Client: The target is a YgiT-type zinc finger from Gammaproteobacteria, with this sequence: MDKVCNFCGNKNFRMKKVQYIYKHNGKYLIVDNVPCEECEYCGEQYFEAQSLKKIEADFNKIYFSGKEPKKKIQIPVEEFMDIESV

The starting design is an 82-residue minibinder: SSELQELADLFREFLDENPGVLTVAMVREAIERLKRKAGGSSPKTRRFLEALERVARNMEGSDDPEELERYLYNAVFRFRQQ

This is the structural model for those sequences.
């Protein structure tokens, strides 16, 4: 099977492990070290369908089925109208 | 509720129901069903449908269901995360 980038038609990919941020209904899950193939020409990243399904299942277990994540982080949040003018 | 979320969920069900047997023809028919369901199509909905159409166009003549599934699941997950 020859893989071809869906955006640019290039056939050259590099294998990477990247951070994937899954966002659904205002909730977030960060998943580290997710394998992907990245197009060498345009940079578009492709994940195995099974990897995406695993991430989704984990999200649902954490948020709706009581699974404890490996760790949590705090992310600062701003209201735009409260940000001072420069 | 988000029109985009409904359409992405419907297309996700279509993918889950057809493992290993997807063809470009089946994908095109599914896209047309989404278009008929999409009322006054928001810009995000149009971009989602265009992304699906791009996969179908680029995979035209291919008989690789796994690669077709890979592109389509990537599109669904990209747009579903709103």
């Amino acid at each position: 099977m020859d893989k071809v980038c869906n955006f640019c038609g290039n056939k050259n990919f590099r294998m990477k492990k990247v951070q994937y941020i899954y966002k659904h209904n205002g909730k977030y899950l960060i998943v580290d070290n997710v394998p992907c193939e990245e197009c060498e020409y345009c940079g578009e990243q492709y994940f195995e369908a099974q990897s995406l399904k695993k991430i989704e299942a984990d999200f649902n277990k954490i948020y709706f089925s009581g699974k404890e994540p490996k760790k949590k982080i705090q992310i600062p949040v701003e209201e735009f109208m409260d940000i001072e003018s420069v | 509720s988000s029109e985009l979320q409904e359409l992405a969920d419907l297309f996700r069900e279509f993918l889950d129901e057809n493992p290993g047997v997807l063809t470009v023809a089946m994908v095109r028919e599914a896209i047309e069903r989404l278009k008929r369901k999409a009322g006054g199509s928001s810009p995000k909905t149009r971009r989602f449908l265009e992304a699906l159409e791009r996969v179908a166009r680029n995979m035209e003549g291919s008989d690789d269901p796994e690669e077709l599934e890979r592109y389509l699941y990537n599109a669904v997950f990209r747009f579903r995360q709103q």

Where do they meet?

Consultant: Mostly along binder helix 4, which lies across the target's Y22, Y46, F47 and L52, with the acidic E37, E44 and E56 nearby. Binder helix 3 meets the target loop carrying N6 and F7, and R12 in helix 1 reaches target E56. All structures and outcomes here come from prediction, so real binding may differ. Each variant is compared with the reference, the best design so far.

Client: Does R70->K disrupt the binder's association with the target?

Consultant: No, it is predicted to promote association. In helix 4, R70 forms a salt bridge with target E37 and rests against Y46. Lysine pairs with both E37 and E48 and lies along F47 and E48. Its slimmer positive tip may suit this acidic spot, despite the target's positive K3 nearby. This variant becomes the reference.

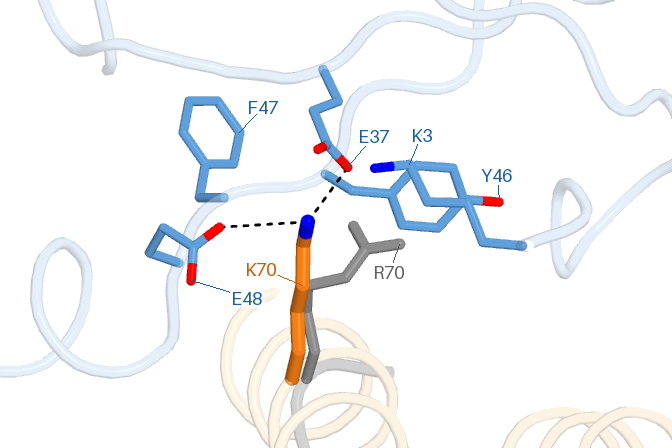
R70->K near target K3, E37, Y46, F47 and E48, with the old side chain gray, the new one orange and target residues blue. Each close-up shows one of several predicted models, with close polar atoms joined by dashes; some don't hold up in repeat predictions, and the text doesn't count them.

Client: Does the K70->V variant bind less or more avidly than the reference?

Consultant: Less avidly, by prediction. Short, uncharged valine gives up both salt bridges and only grazes target Y46, F47 and E48. The position seems to need reach and charge, so K70 stays.

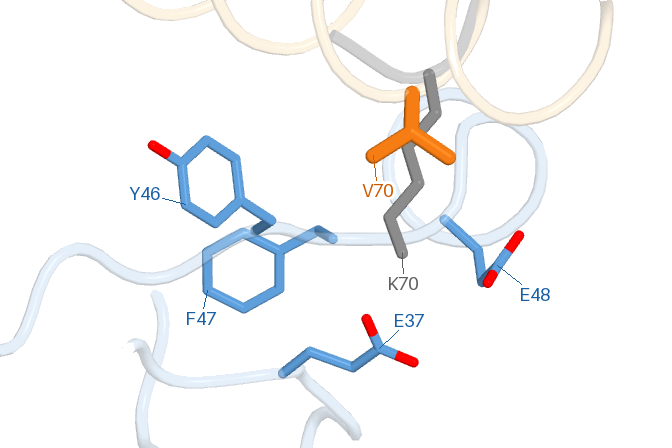
K70->V with target E37, Y46, F47 and E48.

Client: Before I put Q5->E with V55->I on the order sheet, does the pair hurt binding?

Consultant: No, it is predicted to be essentially neutral. Position 5, in helix 1, only brushes the target around H24 either way. In helix 3, isoleucine sits against target N6 much as valine does. Neither change is kept.

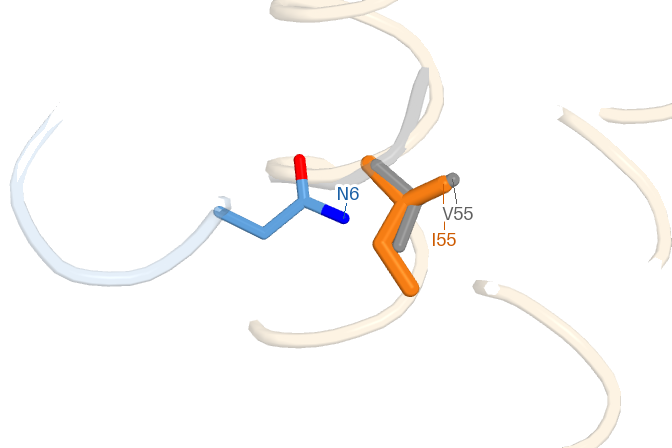
V55->I beside target N6.

Client: Summarise the binding consequence of R78->L.

Consultant: Reduced binding is expected. From helix 4, R78 makes a salt bridge with target E44 and a hydrogen bond to the backbone of Q45. Leucine can make neither and finds no lasting contact, which probably explains the loss. R78 stays.

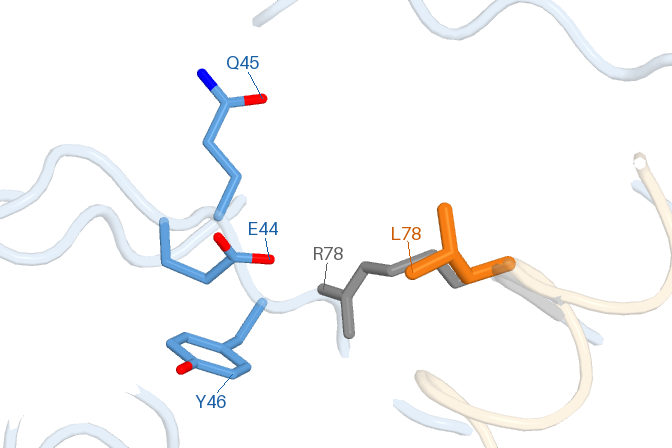
R78->L with target E44, Q45 and Y46.

Client: Does Y73->L disrupt association?

Consultant: No, predicted association is about the same. Y73, in helix 4, lies against target A49 and K53 and hydrogen-bonds to K53. Leucine loses that bond but adds contact with L52, while binder E69 pairs with K53. These may offset each other. The reference keeps Y73.

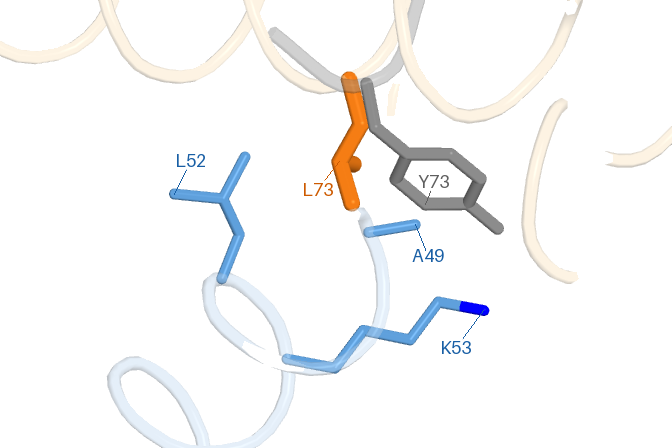
Y73->L against target A49, L52 and K53.

Client: Is binding less or more avid with N58->D and K70->R?

Consultant: Far less avid, in the prediction. Aspartate in helix 3 keeps the hydrogen bond to target N6, but brings negative charge toward a rather acidic target. Arginine bridges E37 and E48 here, yet rests on Y46 instead of F47 and E48. Restoring it undoes an earlier gain, though the contacts don't explain so large a drop or divide the blame. Both are discarded.

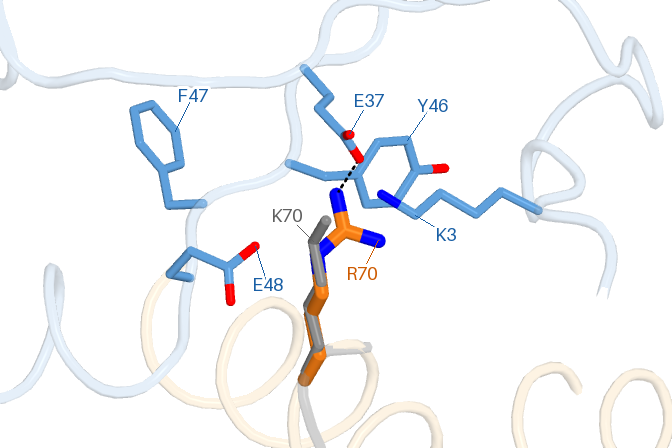
K70->R among target K3, E37, Y46, F47 and E48.

Client: Would ordering Y71->M with Q81->R cost me binding?

Consultant: No, the pair is computed to be roughly neutral. Both are in helix 4. Methionine keeps tyrosine's contact with target Y46 and also reaches K3. Arginine trades glutamine's hydrogen bonds to Y20 and the K23 backbone, and its contact with Y22, for a place against Y20. Those bonds may be dispensable, or their loss compensated. The reference stands.

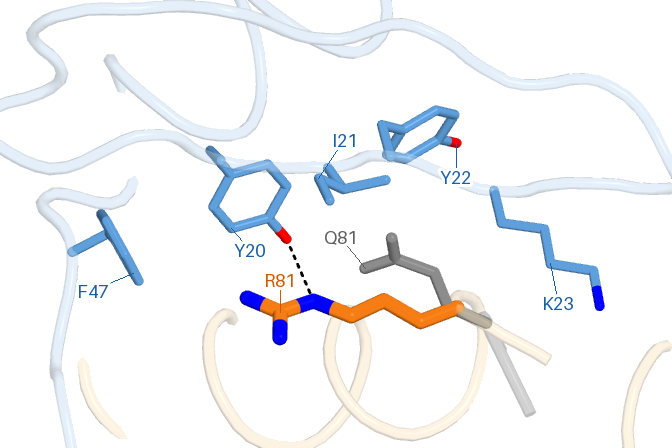
Q81->R near target Y20, Y22 and K23.

Client: Sum up the consequence of N74->D with R78->N.

Consultant: Greatly reduced predicted binding, and the binder can no longer be placed reliably, so the new contacts are unknown. N74, midway along helix 4, nestles against target Y46 and F47 and hydrogen-bonds to the F47 backbone. Aspartate lacks its amide donor, while asparagine at 78 cannot form the E44 salt bridge. Either could contribute, and neither is kept.

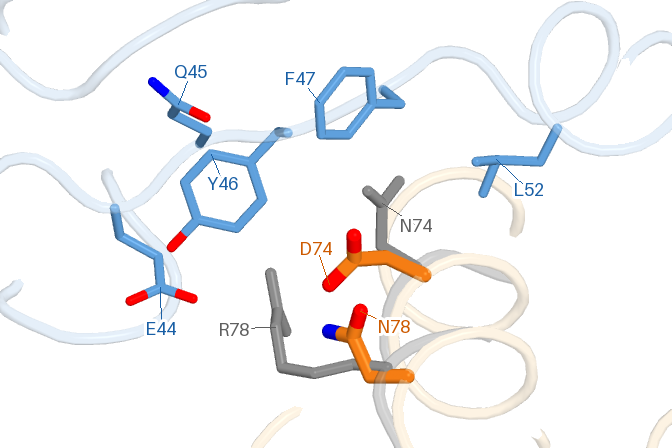
N74->D and R78->N with target E44, Q45, Y46 and F47.

Client: Do F77->R and R80->L disrupt association?

Consultant: Yes, severe disruption is predicted. In helix 4, F77 sits against target Y22, L52 and E56, and R80 pairs with E56. Arginine at 77 shifts toward Y20 and F47, keeps L52 and bonds to the Q45 backbone, while leucine at 80 has no stable partner. Putting charge in a greasy patch and losing a salt bridge could both be costly. The pair is dropped.

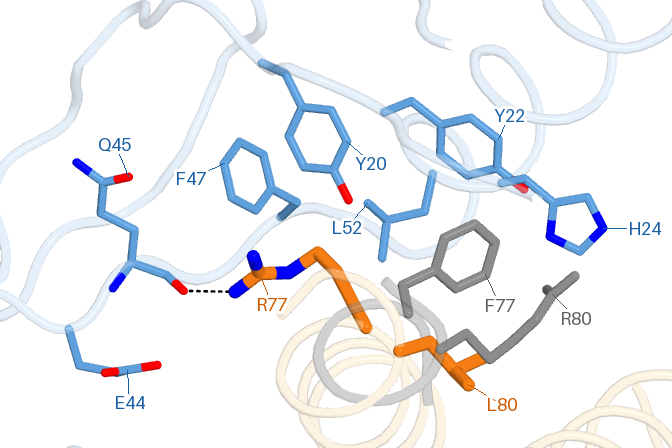
F77->R and R80->L near target Y20, Y22, Q45, F47 and L52.

Client: Does the Y71->Q, F77->L variant bind less or more avidly?

Consultant: It is expected to bind much less avidly, with no dependable binding position. The rings that meet target Y46 and the Y22 and L52 patch both go. Glutamine is polar and leucine is smaller than phenylalanine, so lost hydrophobic surface is a plausible cause, though I can't separate the changes. Both rings stay.

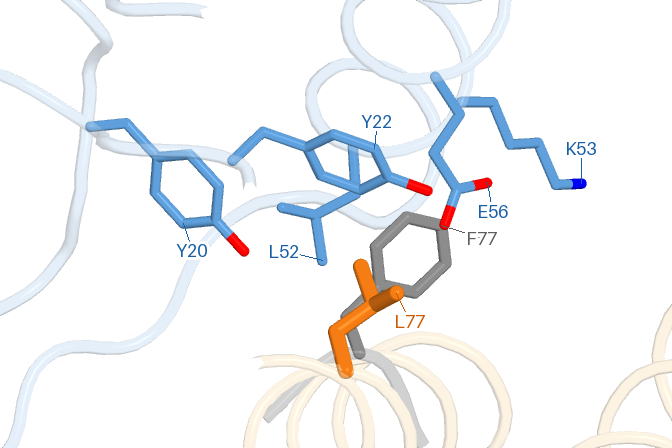
F77->L with target Y22, L52 and E56.

Client: Before I order Q5->E with A51->L, does that hurt binding?

Consultant: No, it is predicted to help. In helix 3, alanine scarcely reaches target N6, whereas leucine settles against F7. Binder R78 now touches F7 too, though it loses its bond to Q45, and K70 adds target Y46. E5 makes no lasting contact, so covering the F7 ring is the likelier cause, but A51->L is not tested alone. Both changes enter the reference.

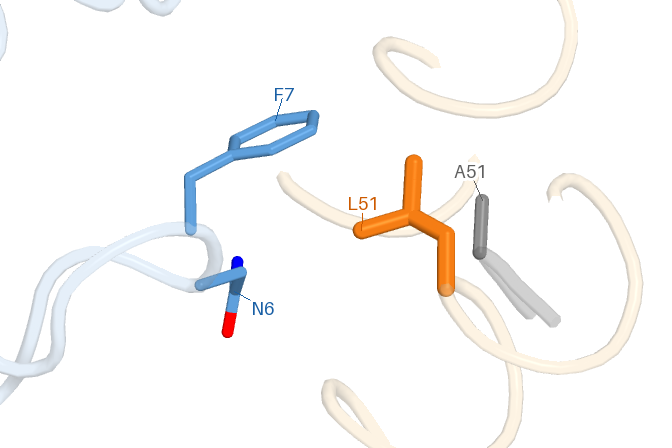
A51->L beside target N6 and F7.

Client: Summarise the consequence of Y71->M with R80->Y.

Consultant: Reduced binding, as modelled. Methionine again meets target K3 and Y46. Tyrosine at 80 gives up the E56 salt bridge and only skims K23 and E56, and binder Q81 loses its bond to Y20. Since M71 is tolerated in an earlier pair, I suspect position 80. Neither is adopted.

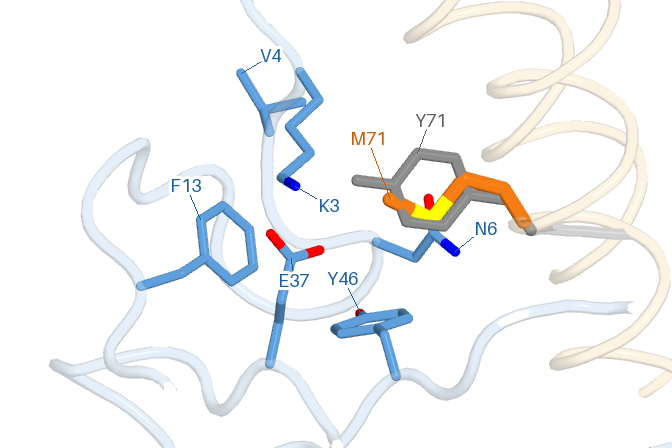
Y71->M near target K3 and Y46.

Client: Does R12->L disrupt association?

Consultant: Yes, the predicted disruption is large. The salt bridge from helix 1 to target E56 disappears, and leucine hardly reaches that residue. A new hydrogen bond from binder R80 to target Y22 doesn't make up for it. This single change suggests E56 needs its positive partner from helix 1, so R12 stays.

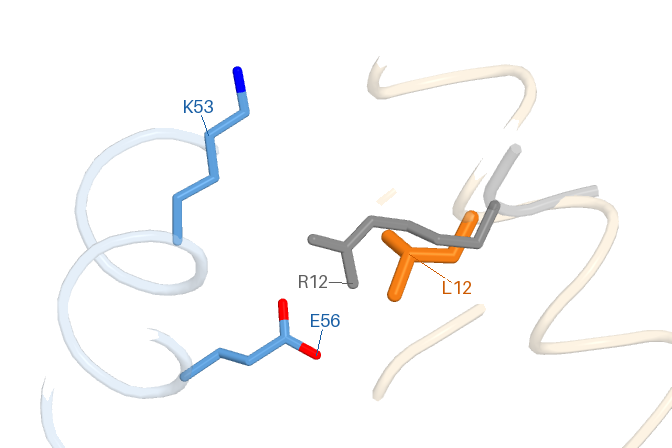
R12->L with target K53 and E56.

Client: Less or more avid with Y73->R and R78->Y?

Consultant: Far less avid, according to the prediction. Arginine at 73 lies along target A49, L52 and K53, but puts positive charge beside K53, even as binder E69 pairs with that lysine. Tyrosine at 78 loses both F7 and the E44 salt bridge. Repulsion and lost pairing may add up, and both changes are left out.

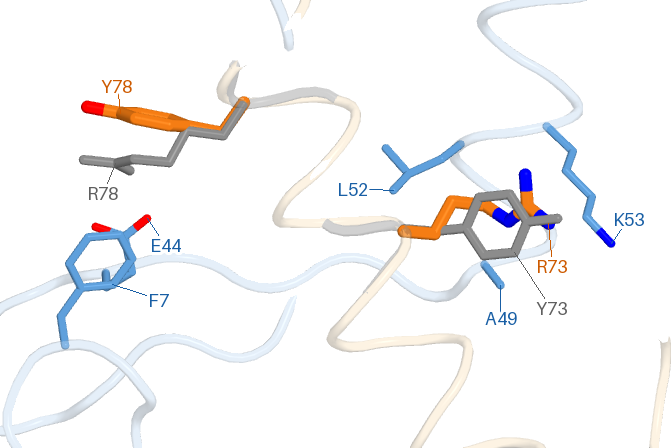
Y73->R and R78->Y with target F7, E44, A49, L52 and K53.

Client: If V21->R with V55->I goes on the order sheet, does binding suffer?

Consultant: No, it should be about neutral, going by the prediction. Binder position 21 is in a loop and has no consistent target contact with either residue. I55 again meets target N6. A salt bridge appears between binder E67 and target K3, without clear benefit. The reference is unchanged.

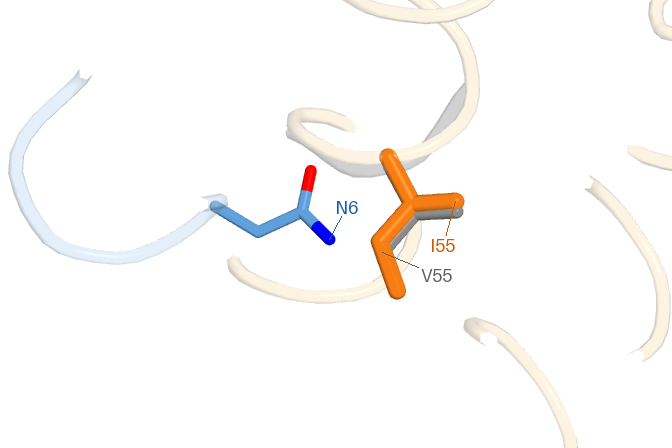
V55->I next to target N6.

Client: Summarise what K70->H does to binding.

Consultant: Predicted binding is sharply reduced. Histidine retains only target Y46, losing the E37 and E48 salt bridges and the F47 contact. It is shorter than lysine and mostly uncharged at neutral pH, which fits the reading from valine. K70 remains.

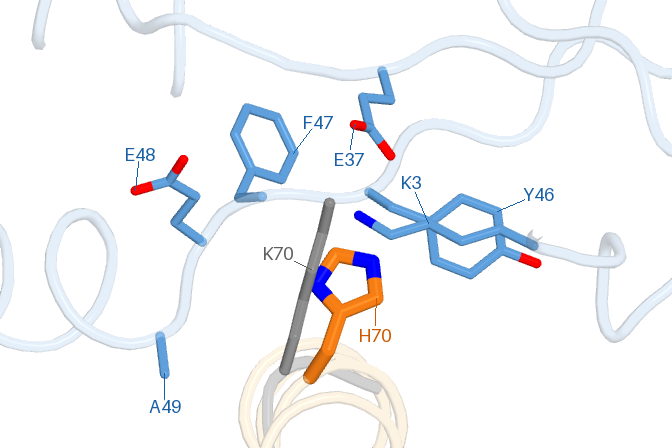
K70->H near target E37, Y46, F47 and E48.

Client: Does Y73->L disrupt association now that the reference carries E5 and L51?

Consultant: No, computed association is again largely unaffected. Leucine covers target A49, L52 and K53, and binder E69 pairs with K53 as the tyrosine's hydrogen bond goes. That bond appears replaceable, but with no gain, Y73 stays.

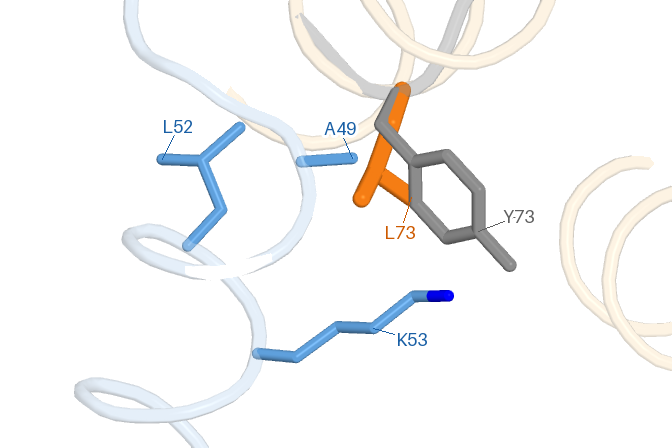
Y73->L alongside target A49, L52 and K53.

Client: Does the V55->I, Y71->M variant bind less or more avidly than the reference?

Consultant: About equally avidly, in the model. I55 preserves the contact with target N6, and M71 the one with Y46. Each position seems to accept another hydrophobic side chain. Neither change is carried forward.

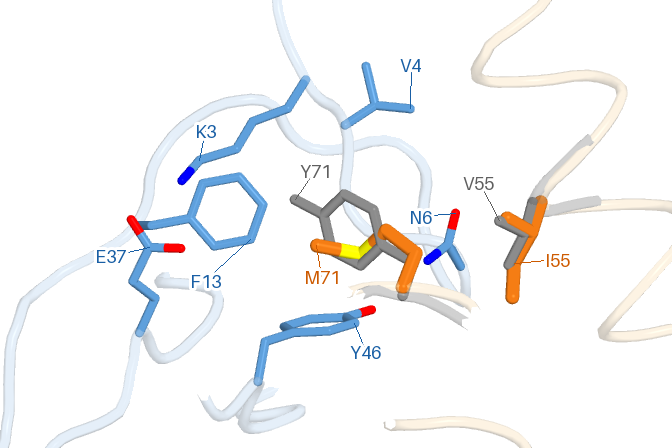
Y71->M and V55->I with target N6 and Y46.

Client: Which design is best overall, and what does this target want?

Consultant: The one carrying Q5->E, A51->L and R70->K. It is predicted to bind far better than the start, with a confidently modelled interface. Its sequence is: SSELEELADLFREFLDENPGVLTVAMVREAIERLKRKAGGSSPKTRRFLELLERVARNMEGSDDPEELEKYLYNAVFRFRQQ

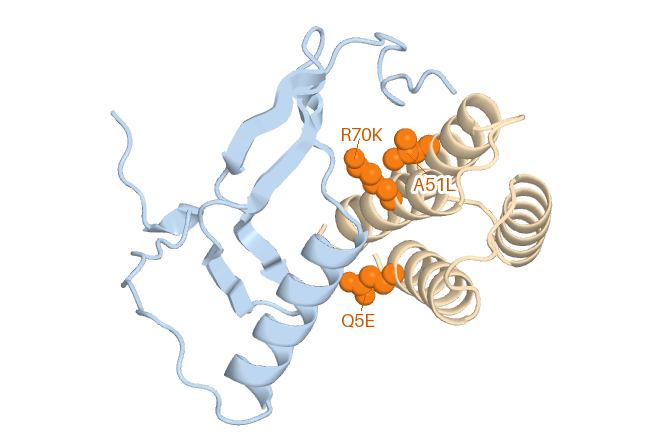
The final complex, with the target pale blue, the binder pale orange and side chains that differ from the start as orange spheres.

Consultant: The predictions favor a helix laid over the target's hydrophobic patch, with long positive side chains reaching the surrounding glutamates. Single changes give the firmest support: R12 for target E56, R78 for E44, and lysine at 70, in preference to arginine, for E37 and E48. Paired changes also point to keeping R80 for E56, F77 against Y22 and L52, and N74 at the F47 backbone, and to leucine at 51 over F7.

There is more freedom at binder 55 (valine or isoleucine), 71 (tyrosine or methionine) and 73 (tyrosine or leucine). The predictions argue against uncharged replacements at 12, 70 and 78, and probably 80. Less certainly, because these changes come in pairs, they also disfavor aspartate at 58 or 74, glutamine at 71, a smaller or charged residue at 77, and positive charge at 73 beside the target's K53.